Recognition of an ABM domain-containing protein by a nanobody

The target is an ABM domain-containing protein from Opisthokonta, possibly a single domain of it, and the binder is a nanobody of 124 residues. All structures and outcomes here are computed predictions, and none has been measured.

Target sequence: MMRRCCGEMDSSSRASDDSIHSQQRFNKIHQRILPRQQFNSYLGNLFIMVYTIVVHLYAKDDQECIDKLSAKLIEASRVYSKDQETISWFVMQDIKDPRAFTIVERYEQESSQKYHLENPYWKTFDPYVIPLLEKPMDLRRLEELDTSKDVVVPE

Starting design: QVQLVESGGGLVQAGDSLRLACAASGIDFDIYSIGWFRQAPGKEREYIARISGDGDITYYADSVKGRYTISRDNAKNTAYLQMNSLKPEDTANYYCAAILYPFGITEARHFDYWGQGTQVTVSS

Folding the sequences together gives this model.
């Protein structure tokens, strides 16, 4: 099938930064009172924080590319939001520039992104999306700051 | 700890073939996508080939398409770049890199792990 908006898709890809599990995080669940000893084997009682990936996409200057990208992102959100340990997989369009799209992927912890990568849907998503873009996807990896606790903002 | 080690570079003549290898340790190799980049003197690093963790999907830049073949052997934790019909413009330092993310991320700054590079020089 020909891609009317842009040329043939010649490759697809998906990859995530390998999770580094060496930093301080929230206490994990305790359902196992005895697991206190198991926490020690996890590099000294690390706290697990929500792991967030933000991806920016910029469509070619063609309404068909914009429409295809929007529709495919909506489909992807519905598929990926159901992945194990995925808190959310939001898709958004810039309110002033309809070519600009953003994905916010939230996982229970850094290692949780493996379930996203194990979902074979990416093999249909990436080949469809990449040819619609004017430039490569831009990615940032983040840990969410804990907003559930009081803080004193320095003067 | 994580290491990627390239080998197989060298000096060859135009028209020759070379096979580069990228040996990995310290990662769960079969879930990482492996990319090859090259950098000629005075130029920016060029993304030239990629293979998915399971080996099913590959990508090649137009500059090498039809001449280069990427492959992997997950039992040996090694990826390969077969380079045929080499040209002087293929002269560069070749790097393998690993990333845990889909193929949509192609810029060097986003890749998680890098090898030290292996020099390929193609004389006319």
């Amino acid at each position: 099938m020909m891609r009317r908006c842009c040329g043939e898709m010649d490759s697809s890809s998906r990859a995530s930064d390998d999770s580094i599990h060496s930093q301080q995080r929230f206490n994990k669940i305790h359902q196992r009172i005895l697991p206190r000893q198991q926490f020690n084997s996890y590099l000294g009682n690390l706290f697990i924080m929500v792991y967030t990936i933000v991806v920016h996409l910029y469509a070619k200057d063609d309404q068909e590319c914009i429409d295809k990208l929007s529709a495919k992102l909506i489909e992807a959100s519905r598929v990926y939001s159901k992945d194990q340990e995925t808190i959310s997989w939001f898709v958004m369009q810039d309110i002033k520039d309809p070519r600009a799209f953003t994905i916010v992927e939230r996982y229970e912890q850094e290692s949780s992104q493996k379930y996203h990568l194990e979902n074979p849907y990416w093999k249909t998503f990436d080949p469809y999306v990449i040819p619609l873009l004017e430039k490569p996807m831009d990615l940032r990896r983040l840990e969410e700051l804990d907003t559930s606790k009081d803080v004193v903002v320095p003067e | 700890q994580v290491q990627l080690v390239e080998s197989g570079g060298g000096l060859v003549q135009a028209g020759d073939s070379l096979r580069l290898a990228c040996a990995a340790s310290g990662i769960d190799f079969d879930i990482y996508s492996i990319g090859w980049f090259r950098q000629a003197p005075g130029k920016e690093r060029e993304y030239i080939a990629r293979i998915s963790g399971d080996g099913d999907i590959t990508y090649y830049a137009d500059s090498v398409k039809g001449r280069y073949t990427i492959s992997r052997d997950n039992a040996k934790n090694t990826a390969y770049l077969q380079m045929n019909s080499l040209k002087p413009e293929d002269t560069a330092n070749y790097y393998c890199a690993a990333i845990l993310y889909p193929f949509g991320i192609t810029e060097a700054r986003h890749f998680d792990y890098w090898g030290q590079g292996t020099q390929v020089t193609v004389s006319s």

Residues are numbered sequentially along each chain, not by an antibody scheme. The starting design makes most of its contacts through CDR3. In that loop, Y101 lies against target I53 and L139, P102 and F103 meet target W122 on a helix, and I105, E107, R109 and H110 follow the target from P136 to L139. In CDR2, D54 and D56 form salt bridges with target K123, while S52 and I57 rest on target W122. Each variant is made from the best design so far, called the reference, and compared with it.

1. R109K changes a CDR3 arginine that forms a salt bridge with target D138. Under this mutation the interface is predicted to become neither stronger nor weaker, and the starting design remains the reference. Lysine keeps the salt bridge, and in a shifted pose binder L100 reaches target Q113 while binder H110 hydrogen-bonds to target D138. Either positive side chain appears to serve.

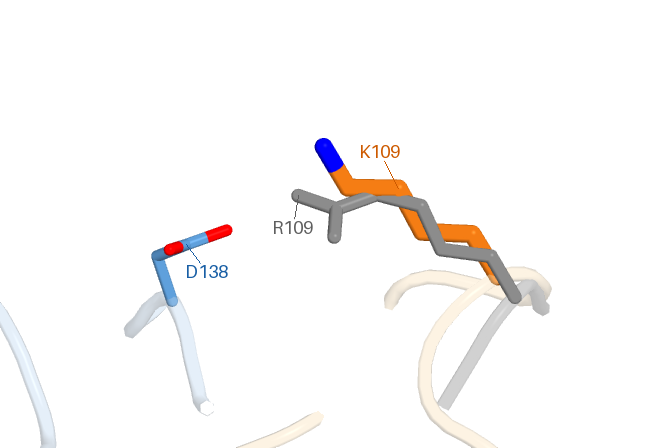
R109K beside target D138, with the old side chain in gray, the new one in orange and the target in blue. These views use one predicted model apiece and draw its polar contacts as dashes; the text counts only contacts that most of the models share.

2. G104A adds a methyl group to a CDR3 glycine whose backbone hydrogen-bonds to target D126. With it in place, the modelled binder plausibly binds worse, and the mutation is set aside. Alanine keeps the hydrogen bond and touches target I130 as the pose shifts. These contacts do not explain the decline.

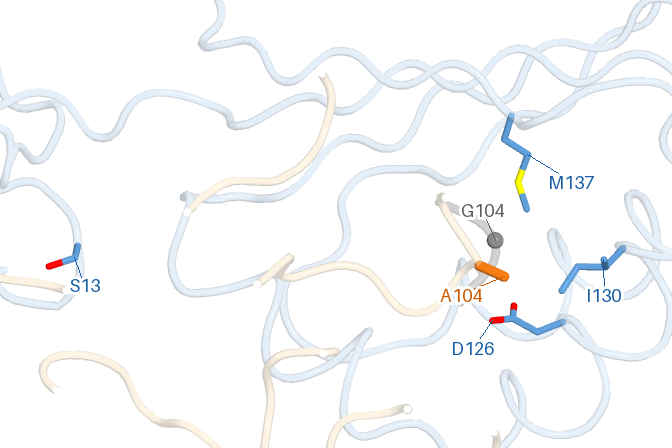
G104A with target S13, D126, I130 and M137.

3. D56E/R109G alters two salt-bridging residues, D56 in CDR2, paired with target K123, and R109 in CDR3, paired with target D138. When both mutations are introduced, predicted binding is greatly weakened, and neither is kept. No reliable pose emerges. Glycine cannot form a salt bridge and the longer glutamate may misplace its charge, but the two effects cannot be separated.

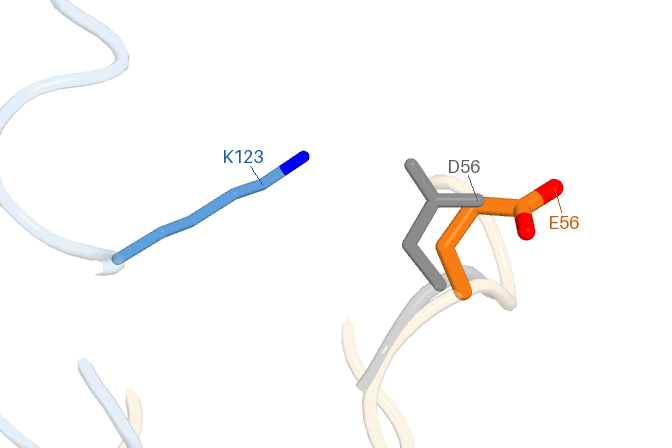
D56E near target K123, with the variant laid onto the earlier design's pose.

4. T106V replaces the hydroxyl with a methyl group in a CDR3 residue that only grazes target P136. The interface is expected to stay about as strong, so the reference stands. In a shifted pose, valine takes over the packing on target M137 and L139 from binder I105, which moves to target P136. The backbones of binder I105 and E107 also hydrogen-bond to that of target M137. The loop seems to trade one arrangement for another of similar worth.

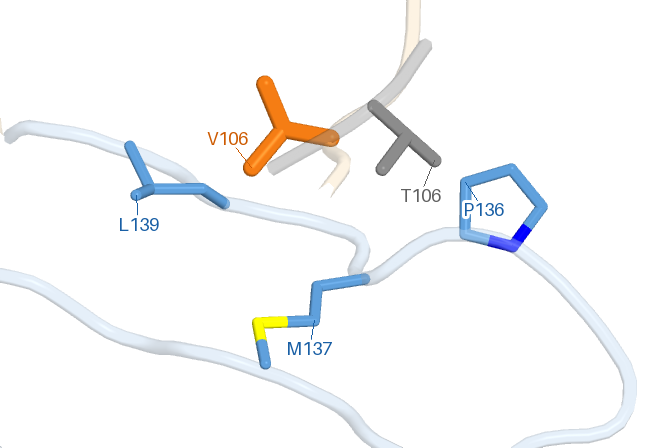
T106V with target P136, M137 and L139, the old binder laid onto the new pose.

5. S33D places a negative charge at a CDR1 position with no lasting target contact. With this change, the binder is predicted to bind far worse, and serine stays. The variant cannot be placed on the target with confidence, so contacts offer no explanation. One possibility is that a carboxylate here disturbs the neighboring binding loops.

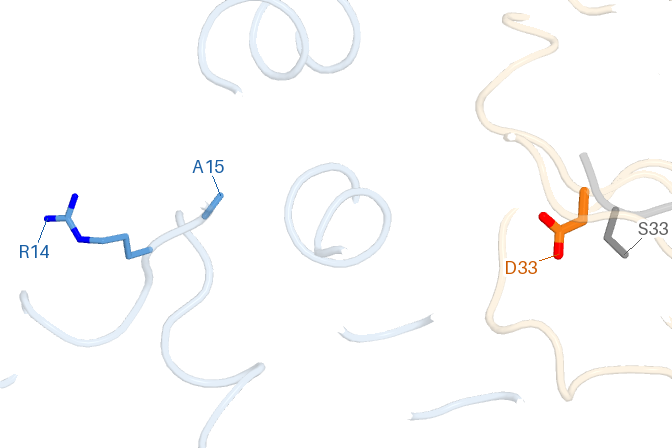
S33D with target R14 and A15.

6. H110D changes a CDR3 histidine that lies against target L139 and hydrogen-bonds to its backbone. When it enters the reference, computed binding is weakened, and the variant is dropped. Aspartate only brushes target L139 and R141. The pose shifts, and binder I57, G104 and I105 lose contacts with target K123, D126 and M137, respectively. The short acid probably cannot replace the ring's packing, and target D138 may repel it.

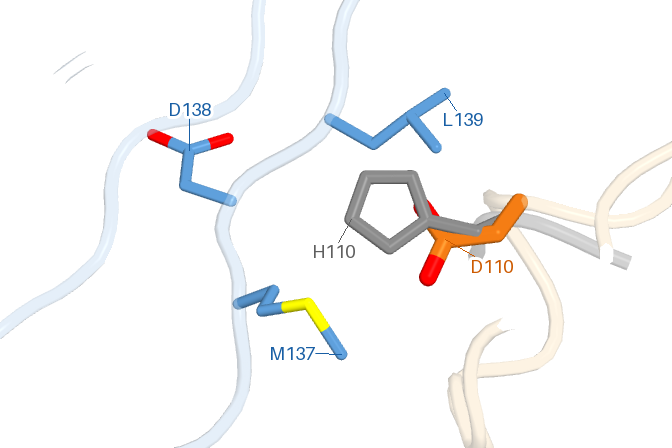
H110D with target M137, D138 and L139.

7. Y101N shortens the CDR3 tyrosine that rests on target I53 and L139 and hydrogen-bonds to target E105. Under this mutation the predicted interface becomes much weaker, and tyrosine is retained. No dependable binding mode is found. Asparagine likely lacks both the surface to cover the hydrophobic strand residues and the length to reach the glutamate.

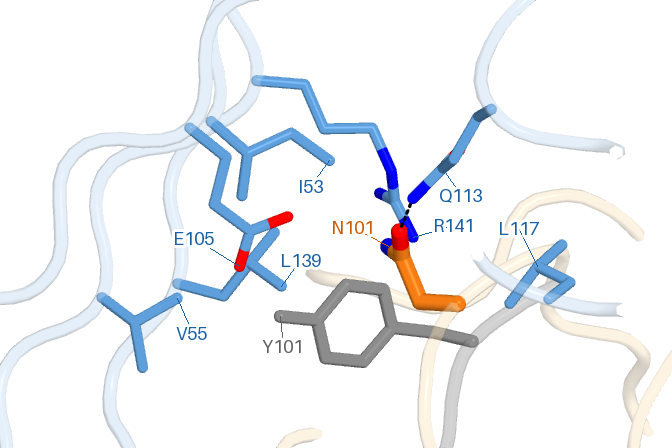
Y101N among target I53, V55, E105, Q113, L117, L139 and R141.

8. L100K puts a long, positive side chain in place of a CDR3 leucine that touches target L117. With lysine there, the modelled binder plausibly binds better, and this variant becomes the reference. K100 still lies against target L117 and adds a backbone hydrogen bond to target Q113. As the pose shifts, binder F103 gains target Y80 and the backbone of binder H110 bonds to target R141. Lysine's methylene groups can stand in for leucine, and the gain may come from the reseated loop, since no new salt bridge appears.

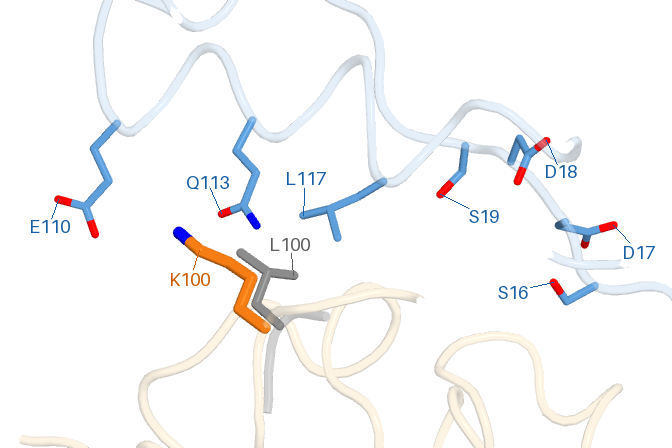
L100K with target S16 to S19, E110, Q113 and L117.

9. F103G removes a CDR3 ring that now sits among target Y80, W89, W122, F125 and M137. When it is introduced, predicted binding falls sharply, and the reference is unchanged. The pose moves, leaving glycine in only marginal contact with target D126. The likely cost is the emptying of a largely aromatic pocket, perhaps compounded by a looser loop.

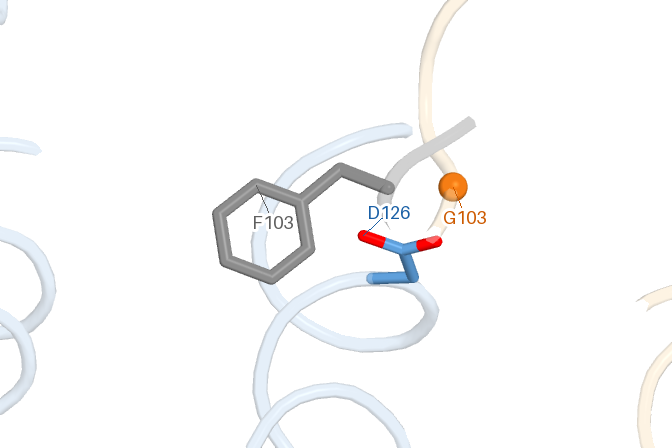
F103G near target D126, with the old binder laid onto the new pose.

10. H110Q replaces the CDR3 histidine, which now contacts target D138 and L139, hydrogen-bonds to the backbone of the latter, and bonds through its own backbone to target R141. The interface is computed to become far weaker, and histidine stays. Glutamine preserves these contacts except the bond to target R141. Elsewhere, binder Y101 loses target V55, and binder F103 loses target Y80 and W89 while gaining a backbone bond to target D126. Binder R109 comes close to the like charge of target R140. Taken with H110D, this suggests that histidine helps seat the rest of CDR3.

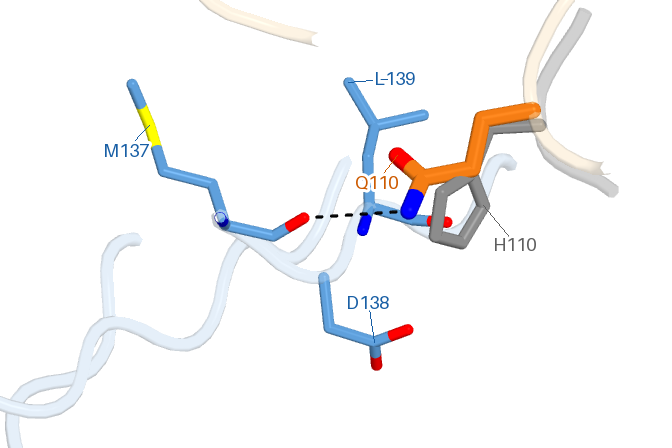
H110Q with target M137, D138 and L139.

11. I99A trims a CDR3 isoleucine that makes only glancing contact with target L139 and R141. With alanine in place, the binder is expected to bind much worse, and the mutation is discarded. The complex has no well-defined pose. So little direct contact hardly explains the loss, and isoleucine may instead support the shape of the loop.

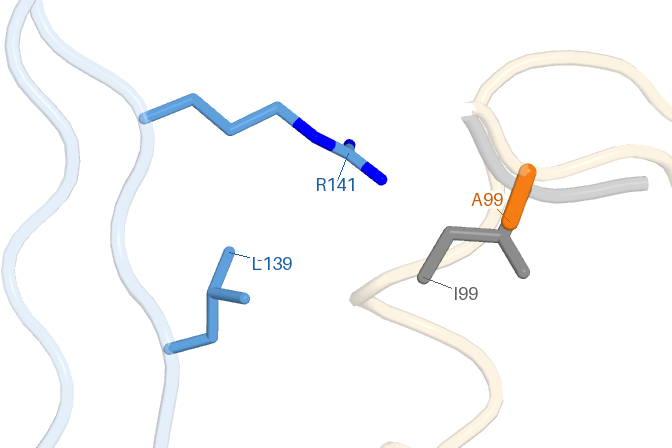
I99A with target L139 and R141.

12. I31L/G104A combines a change in CDR1, where I31 touches target L117, with one in CDR3, where the G104 backbone bonds to target D126. When the pair is introduced, predicted binding is improved, and both mutations join L100K in the reference. Each new residue keeps its predecessor's contact. Binder K100 gains packing against target Q113, while binder D56 loses packing against target K123. G104A alone was unfavorable in an earlier background, and I31L is never tested alone, so neither can be given the credit. The small contact changes leave the cause open.

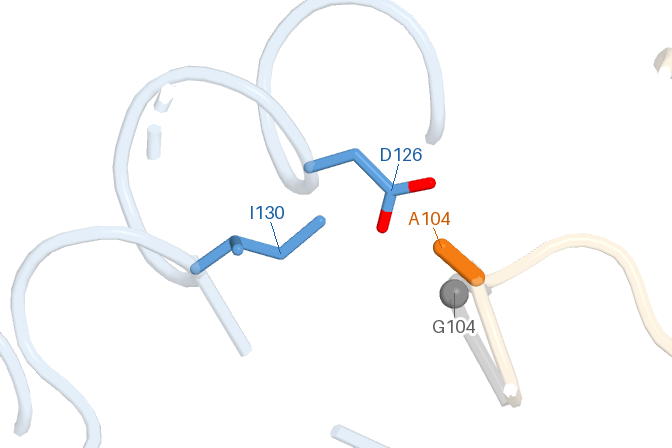
G104A with target D126 and I130.

13. S52F puts a large aromatic side chain in place of a CDR2 serine that touches target W122. Under this mutation the modelled interface becomes stronger, and the variant is the new reference. Phenylalanine spans target S19, L117 and W122. The pose shifts, and binder K100 and I105 give up packing on target Q113 and M137, respectively. Fuller coverage of the hydrophobic leucine and tryptophan probably outweighs those losses.

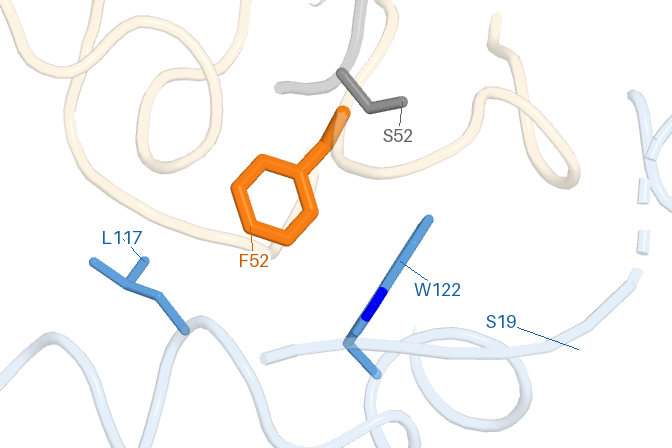
S52F with target S19, L117 and W122.

14. Y101N is made in the current reference, where this CDR3 tyrosine lies against target I53, V55, E105 and L139 and hydrogen-bonds to the glutamate. With asparagine there, the binder is predicted to bind far worse, and the reference holds. As before, no trustworthy pose results. The mutations adopted elsewhere apparently cannot compensate for the missing ring and hydroxyl.

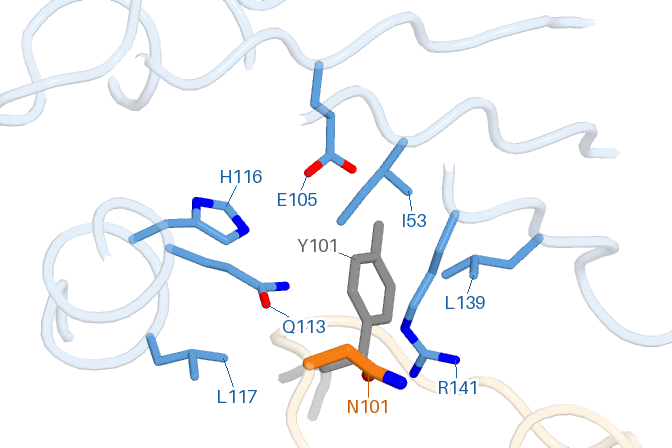
Y101N among target I53, E105, Q113, H116, L117, L139 and R141.

15. T58N/F103N changes a CDR2 threonine that skims target S16 and D17, together with the CDR3 phenylalanine held by target Y80, W89, W122, F125 and M137. When both are introduced, computed binding is severely weakened, and neither is adopted. The binder's placement becomes uncertain. A small polar residue in the aromatic pocket is a plausible cause, consistent with F103G, though T58N may contribute.

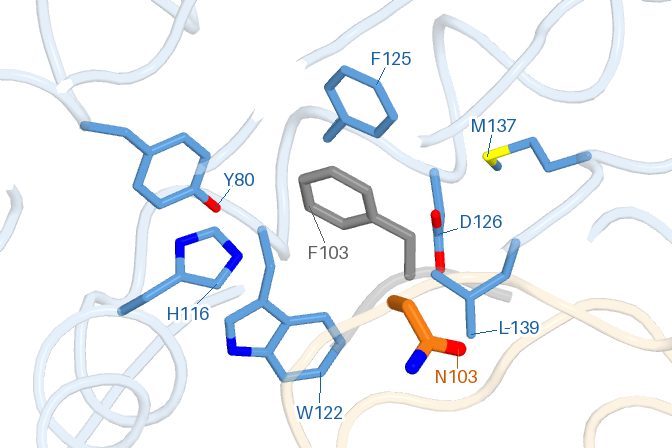
F103N with target Y80, H116, W122, F125, D126, M137 and L139, the variant laid onto the earlier design's pose.

The best design is variant 13, which carries I31L/S52F/L100K/G104A. It is predicted to bind far better than the starting design, and its interface is modelled with confidence.

Final design: QVQLVESGGGLVQAGDSLRLACAASGIDFDLYSIGWFRQAPGKEREYIARIFGDGDITYYADSVKGRYTISRDNAKNTAYLQMNSLKPEDTANYYCAAIKYPFAITEARHFDYWGQGTQVTVSS

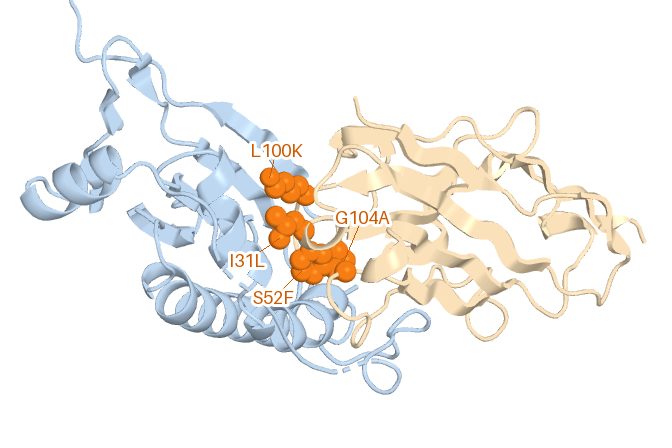
The whole final complex, with the target in pale blue, the binder in pale orange and the side chains that differ from the start as orange spheres.

Against this target, the predictions favor a binder anchored by two aromatic residues in CDR3. Tyrosine at 101 covers target I53, V55 and L139 and hydrogen-bonds to target E105, while phenylalanine at 103 occupies the pocket of target Y80, W89, W122, F125 and M137. Histidine at binder position 110 and isoleucine at 99 appear to hold the loop against the target strand around L139. Near target L117 and W122, the favored binder residues are phenylalanine at 52 and lysine at 100. Leucine at 31 and alanine at 104 are supported only as a pair.

Complementary charges surround this core in the final model: binder D54 and D56 pair with target K123, binder R50 with target D126, binder D112 with target R141, and binder R109 with target D138, where lysine does about as well in the starting design. The predictions disfavor small or polar replacements for the binder's aromatic anchors, alanine at 99, aspartate or glutamine at 110, aspartate at 33, and the combination D56E/R109G. Positions 33 and 99 show that a residue with little direct contact is not necessarily free to change.